# A helical minibinder against an archaeal LysR-type domain

The target is an archaeal protein containing a LysR-type helix-turn-helix domain, a fold commonly used to bind DNA.

Target sequence: MAKLVPRFKIWLENENGEYIIGAGAARILEAIEETNSLKEASKKLGISYKHAWSLIKRAEKAYEIRIVDTRRGGVEKGRTYITSEGRRLLRIFNELQKAVEETVEKKMEELV

Starting binder, 63 residues: SDEQEALEDRVFELMDRAYELAREGNKAALDAFYELIDRFENTDDSPESLRALIDFIEERFGQ

Predicted starting complex, target first:
């Protein structure tokens, strides 16, 4: 008999129901932290740069913060960094994801 | 192509500038920028379409 493996999705919205962040956006932000490049992050994740860029800008609108910052000059021109506000948002999502995962796993074991 | 990539890079430069200006403006400016995002998402990657988008951005958001 095959084992049942629970799956779930979470995302965060603003009070008007506008999407801010889900698993896709969270992975984009993590990849930006690793590469300091939205283009490299999108390539690593196998999504278009346009889609990744738009996702971030829509999240910034919905949450009303700057999530990423692009350097305009110097040796780091064109590099993309996650802001402190963006890092805080990513931490919130990841902690919520972890808490839900633990709860789902515990409940699944009770039901089987 | 090299031309498509150069045009796409130009679009992102213009979009980033438009975004920064809109964030320093009022709500109407920010709303206009997000309408521009919708237009961008519906624009294909052909050089012809990218040139048209660049012209649109420069006319509506250029200084």
């Amino acid at each position: 008999m095959a084992k049942l493996v629970p799956r779930f999705k979470i995302w965060l919205e603003n009070e008007n129901g506008e999407y801010i962040i889900g698993a896709g956006a969270a992975r984009i932000l993590e990849a930006i932290e690793e590469t300091n490049s939205l283009k490299e992050a999108s390539k690593k994740l196998g999504i278009s740069y346009k889609h990744a860029w738009s996702l971030i800008k829509r999240a910034e609108k919905a949450y009303e913060i700057r999530i990423v910052d692009t350097r305009r000059g110097g040796v780091e021109k064109g590099r993309t960094y996650i802001t402190s506000e963006g890092r805080r948002l990513l931490r919130i999502f990841n902690e919520l994801q972890k808490a839900v995962e633990e709860t789902v796993e515990k409940k699944m074991e009770e039901l089987v | 192509s090299d031309e498509q990539e150069a045009l796409e890079d130009r679009v992102f430069e213009l979009m980033d500038r438009a975004y920064e200006l809109a964030r320093e403006g009022n709500k109407a400016a920010l709303d206009a920028f997000y309408e521009l995002i919708d237009r961008f998402e519906n624009t294909d990657d052909s050089p012809e379409s990218l040139r048209a988008l660049i012209d649109f951005i420069e006319e509506r958001f250029g200084q």

The site was a largely helical surface, with the target's Y49 and W53 set among the basic residues K39, K50, K57, R58 and K61. E60 and the loop residues R66 and R72 lay to one side. The binder met this surface mainly with its first two helices.

All structures and binding effects here are computational estimates that experiments would have to confirm.

## Helix 1 beside Y49 and K39

The first variant changed F to I at position 12, where the phenyl ring had rested against the target's Y49, K50 and W53. It ranked far higher than the start and became the current lead. I12 kept Y49 and W53 while letting go of K50. Binder E5 and D16 gained salt bridges to target K39 and K57, although binder Y19 and Y34 lost some contacts. The compact, branched side chain probably let helix 1 settle more comfortably.

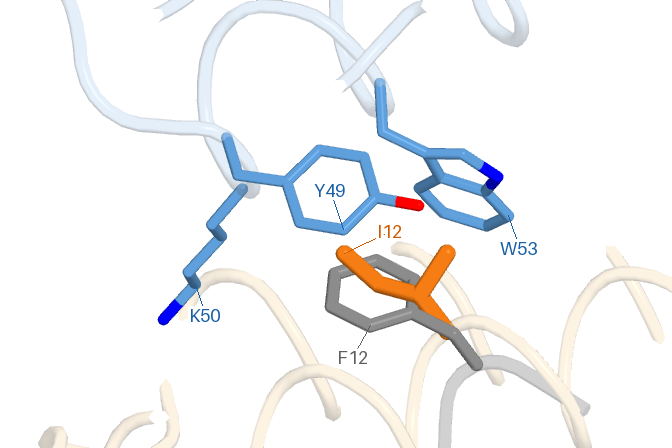
F to I at position 12, with the old side chain gray, the new one orange and target Y49, K50 and W53 blue. Here and below, any dashes link polar atoms that lie close in one sampled model; the text counts only contacts that most of the models share.

E to Q at position 5 removed the charge from a residue lying against target K39 and paired with it. This was predicted to be deleterious. Q5 only grazed the lysine, suggesting that charge had held the two together.

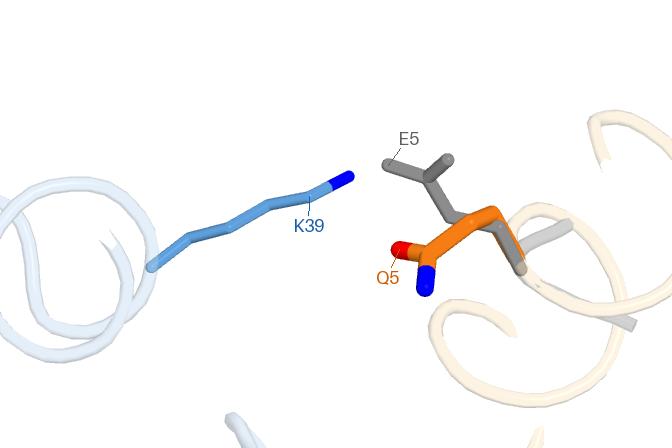
E to Q at position 5, beside target K39.

Next came I to M at position 12, where isoleucine touched the target's Y49 and W53. The variant was far inferior by the score. Methionine reached both rings, but the salt bridges from binder E5 and D16 disappeared. A longer, flexible chain may have seated the helix less precisely.

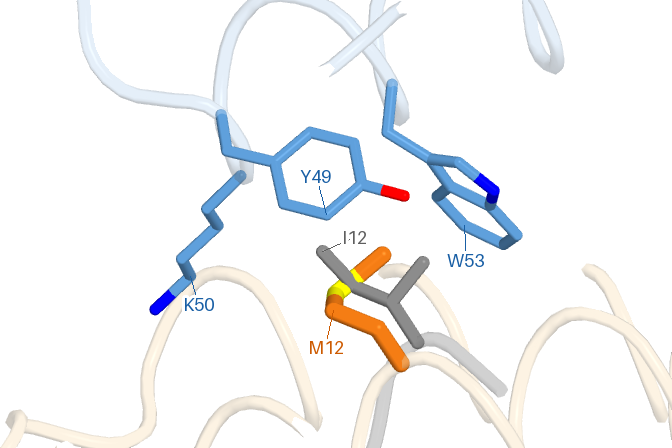
I to M at position 12, near target Y49, K50 and W53.

## Helix 2 beside K50 and K61

F to I at position 40 replaced a ring that lay against target K50 and W53, in a residue that also made a backbone hydrogen bond to K50. The result ranked far below the current lead. I40 touched both residues, but that bond was gone, as were the salt bridges from binder E5 and D16. Isoleucine probably could not reproduce the ring's broad, flat surface.

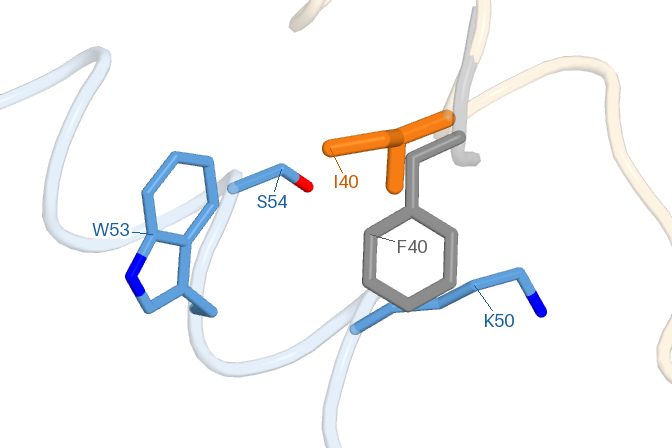
F to I at position 40, with the old binder laid onto the new pose, near target K50, W53 and S54.

F to L at position 40 put a different aliphatic group in place of the ring against target K50 and W53. The prediction was strongly deleterious. Leucine retained contact with K50 but lost W53 and the backbone hydrogen bond, again pointing to a need for phenylalanine's shape.

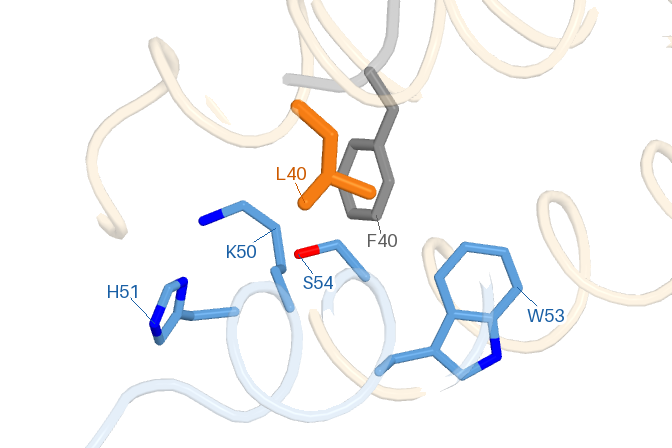
F to L at position 40, near target K50, H51, W53 and S54.

Y to Q at position 34 exchanged a tyrosine that leaned on target K61. This variant ranked lower. Glutamine found no lasting partner, and binder I12 and I37 lost contact with target W53 and K57 respectively, despite a new salt bridge from binder E8 to target K39. The ring likely supported this edge by covering the lysine's hydrocarbon stem.

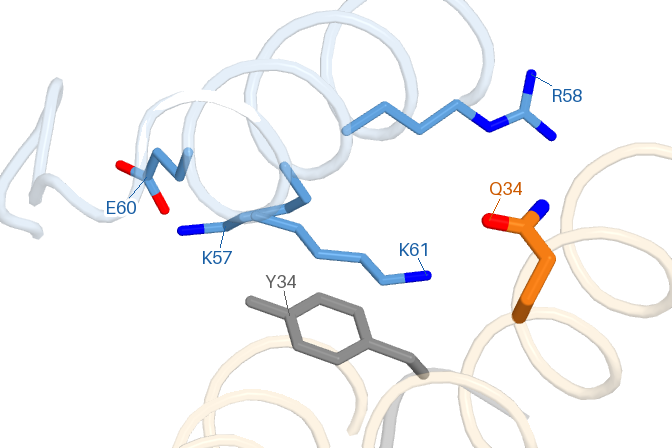
Y to Q at position 34, near target K57, R58, E60 and K61.

## Helix 1 from W53 to the arginine loop

M to L at position 15 altered another side chain touching target W53. It was superior by the score and became the current lead, with I12 carried along. Leucine met the same tryptophan and the other contacts were unchanged, so they do not explain the gain. A less flexible side chain may simply have been easier to hold in place.

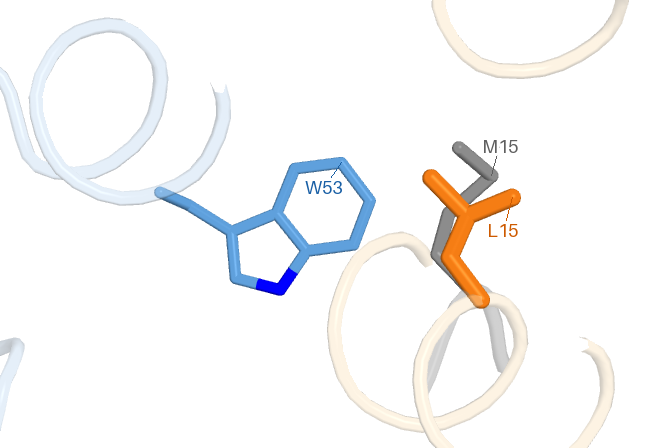
M to L at position 15, beside target W53.

On that background, I to L at position 12 rearranged the branching of the residue against target Y49 and W53. The variant ranked much lower. Leucine still met both rings, while binder D9 lost its packing against target K39. With F, M and L all trailing I, branching next to the backbone seemed to matter more than hydrophobicity alone.

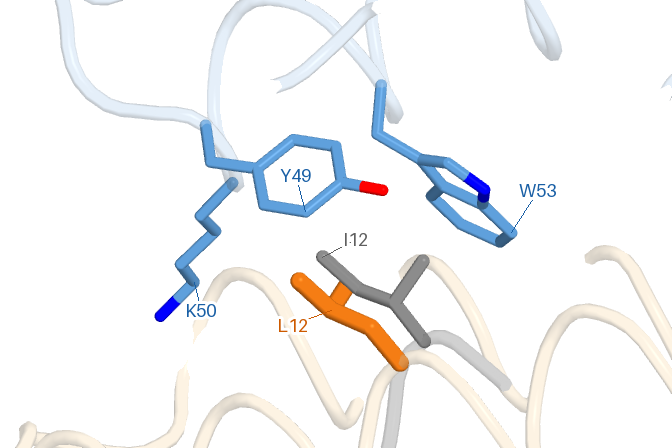
I to L at position 12, near target Y49, K50 and W53.

E to K at position 20 reversed the charge of a residue salt-bridged to target R66. The edit was predicted to be deleterious. The bridge vanished and the lysine sat near target R72, where repulsion between positive charges was a plausible cost.

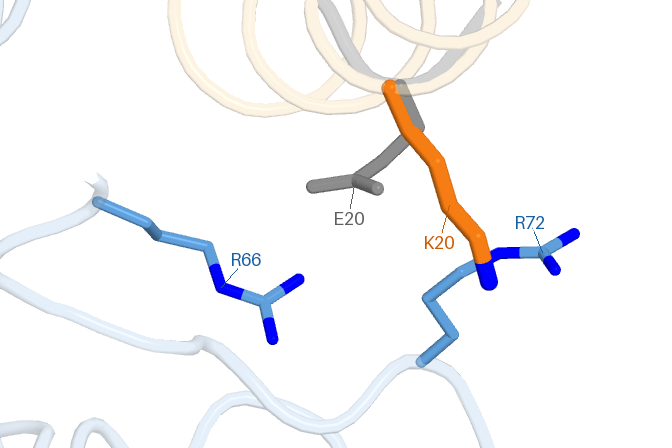
E to K at position 20, near target R66 and R72.

## The aromatics facing K50 and E60

Y to F at position 19 removed the hydroxyl from a tyrosine that contacted target K57 and E60 and hydrogen-bonded to E60. By the score, it was greatly inferior. Phenylalanine only brushed those residues, so the hydroxyl had probably anchored the ring on this charged patch.

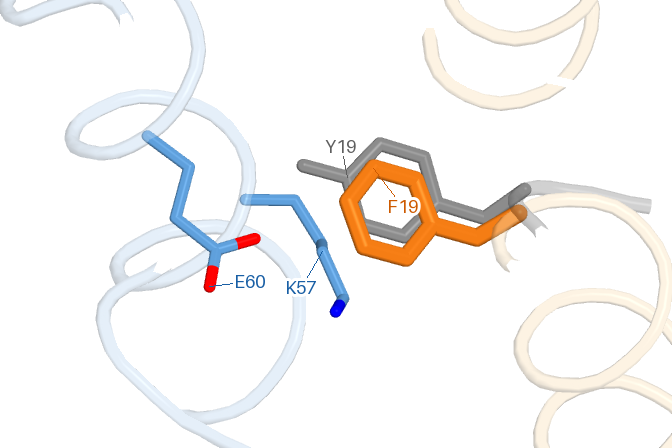
Y to F at position 19, near target K57 and E60.

F to W at position 40 enlarged the ring against target K50 and W53. It ranked far lower. Tryptophan preserved both contacts and the backbone hydrogen bond, while binder Y34 gained contacts with target K57 and binder D9 loosened from target K39. These changes do not readily explain the drop, but alongside I and L, the result suggested a space closely matched to phenylalanine.

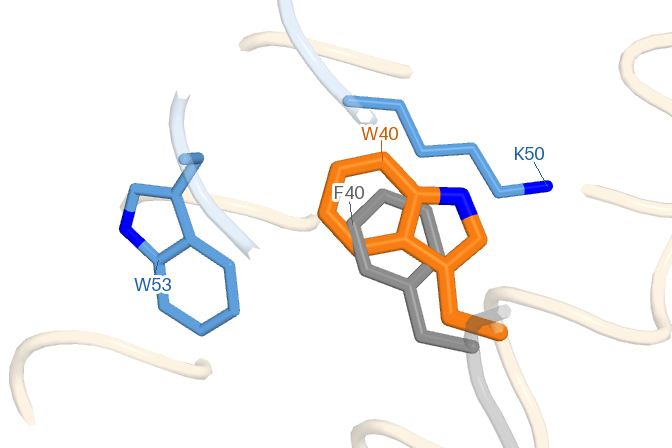
F to W at position 40, beside target K50 and W53.

Y to R at position 19 put a positive charge where tyrosine had engaged target K57 and E60. This was predicted to be strongly deleterious. Arginine lay against target R66 instead of pairing with E60, and binder F33 lost target W53. It apparently gave up the tyrosine's anchor and added repulsion.

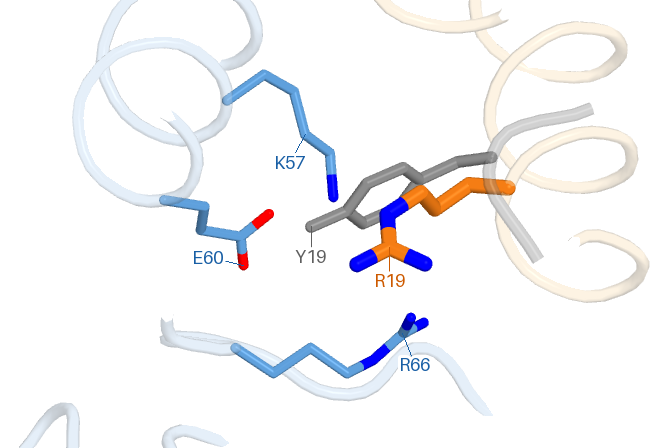
Y to R at position 19, near target K57, E60 and R66.

## Along the length of helix 1

E to P at position 20 replaced the acid paired with target R66. The variant ranked about level with the current lead, which was kept. Proline rested against target R72, and several other contacts came and went. The salt bridge thus looked dispensable, implying that lysine's earlier penalty owed more to its positive charge.

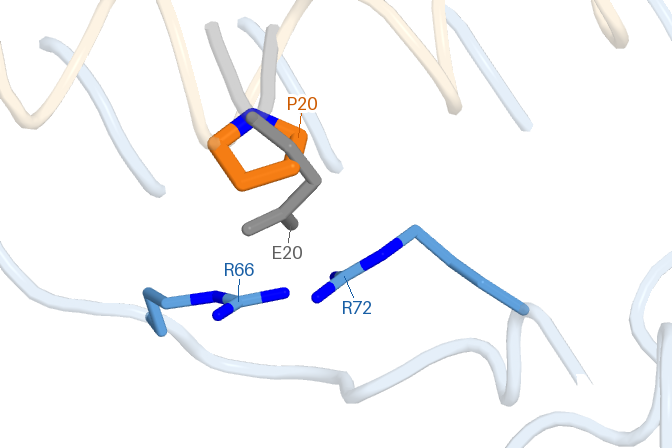
E to P at position 20, near target R66 and R72.

E to V at position 8 concerned a residue that only skimmed target Y49 and K50. The prediction was neutral, and the edit was not retained. Valine stayed equally peripheral, probably too far out for its hydrophobic surface to help.

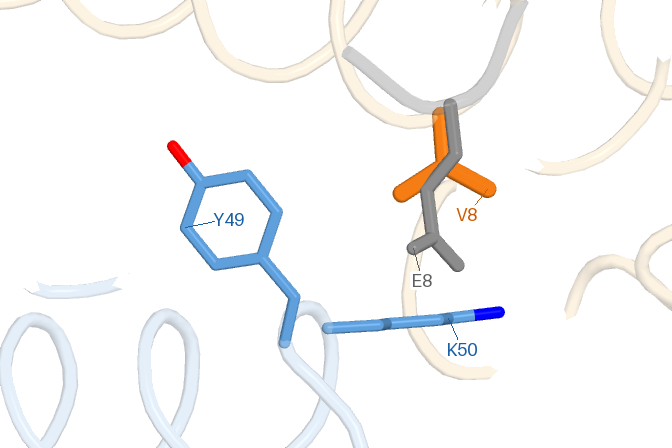
E to V at position 8, near target Y49 and K50.

Y to T at position 19 placed a small polar residue where the ring had met target K57 and E60. The score was essentially unchanged, and tyrosine stayed. Threonine made only glancing contact with target W53 and K57, but the binder repositioned. Its R23 now formed a salt bridge with target E60 and a hydrogen bond to the backbone of target V68, while binder I12 and D16 lost interactions with W53. A small residue may have allowed a compensating arrangement that the bulkier F and R did not.

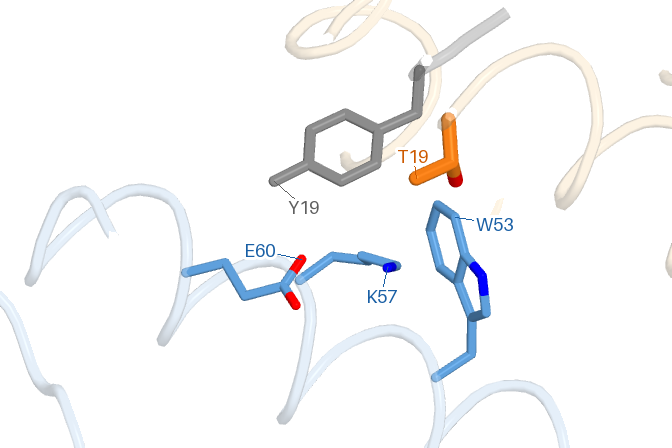
Y to T at position 19, near target W53, K57 and E60.

R to M at position 17 removed a charge with only a fleeting approach to target R72. It was predicted to be neutral and was left behind. Methionine was just as marginal, consistent with a position outside the main interface.

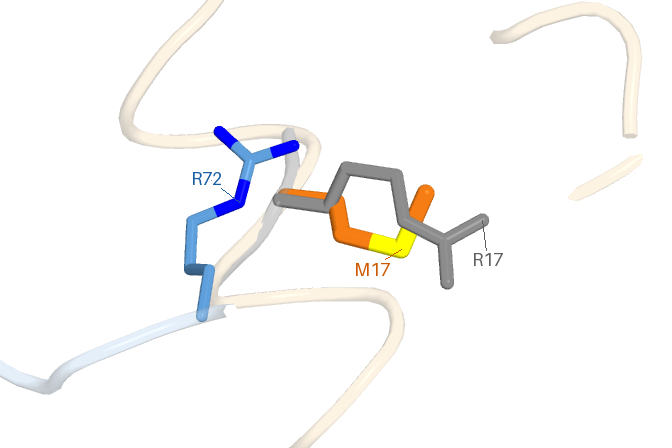
R to M at position 17, near target R72.

D to N at position 16 neutralized a residue that hydrogen-bonded to target W53 and formed a salt bridge with target K57. The variant ranked higher and became the current lead. Asparagine kept the hydrogen bond, gave up the bridge and touched target T70. A neutral amide may have been cheaper to shield from water than a carboxylate.

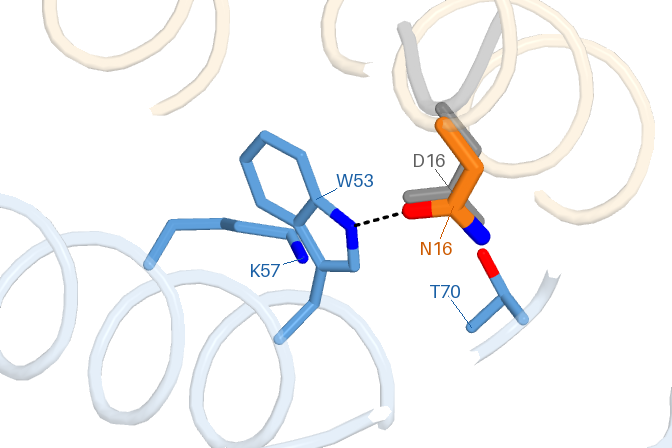
D to N at position 16, near target W53, K57 and T70.

## The whole interface

The best design carried I12, L15 and N16. It ranked far above the start, with a confidently predicted interface.

Final sequence: SDEQEALEDRVIELLNRAYELAREGNKAALDAFYELIDRFENTDDSPESLRALIDFIEERFGQ

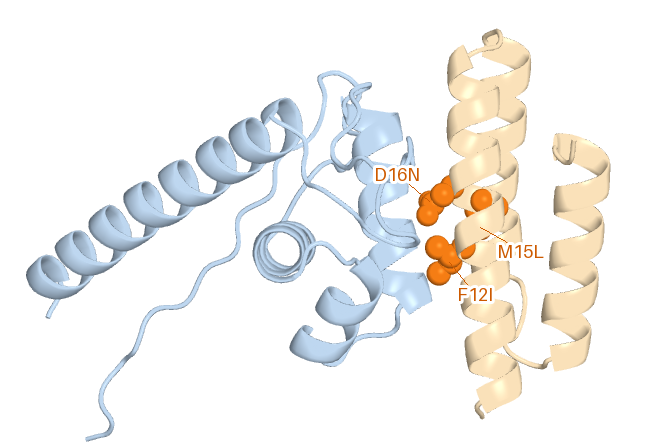
The final complex, with the target pale blue, the binder pale orange and the side chains that differ from the start as orange spheres.

The predictions favored a closely fitted hydrophobic cluster around target W53: isoleucine at binder position 12, leucine at 15 and phenylalanine at 40, supported by the untested F33 and I37. Similar residues were poor substitutes at 12 and 40, even when they touched the same partners. Position 16 did better with a neutral hydrogen-bonding amide than with an acid.

At the edges, the predictions favored tyrosine at binder position 34 against target K61, and a polar partner for target E60, supplied by binder Y19 or, after repositioning, R23. Binder acids D9, D38, E41 and D45 complemented target K39, R58 and K50, though none was edited. E5 was preferred to glutamine when tested, but its salt bridge was absent from the final model. The choices to avoid were positive charge at 19 or 20, near the target's arginines, and a ring without its hydroxyl at 19.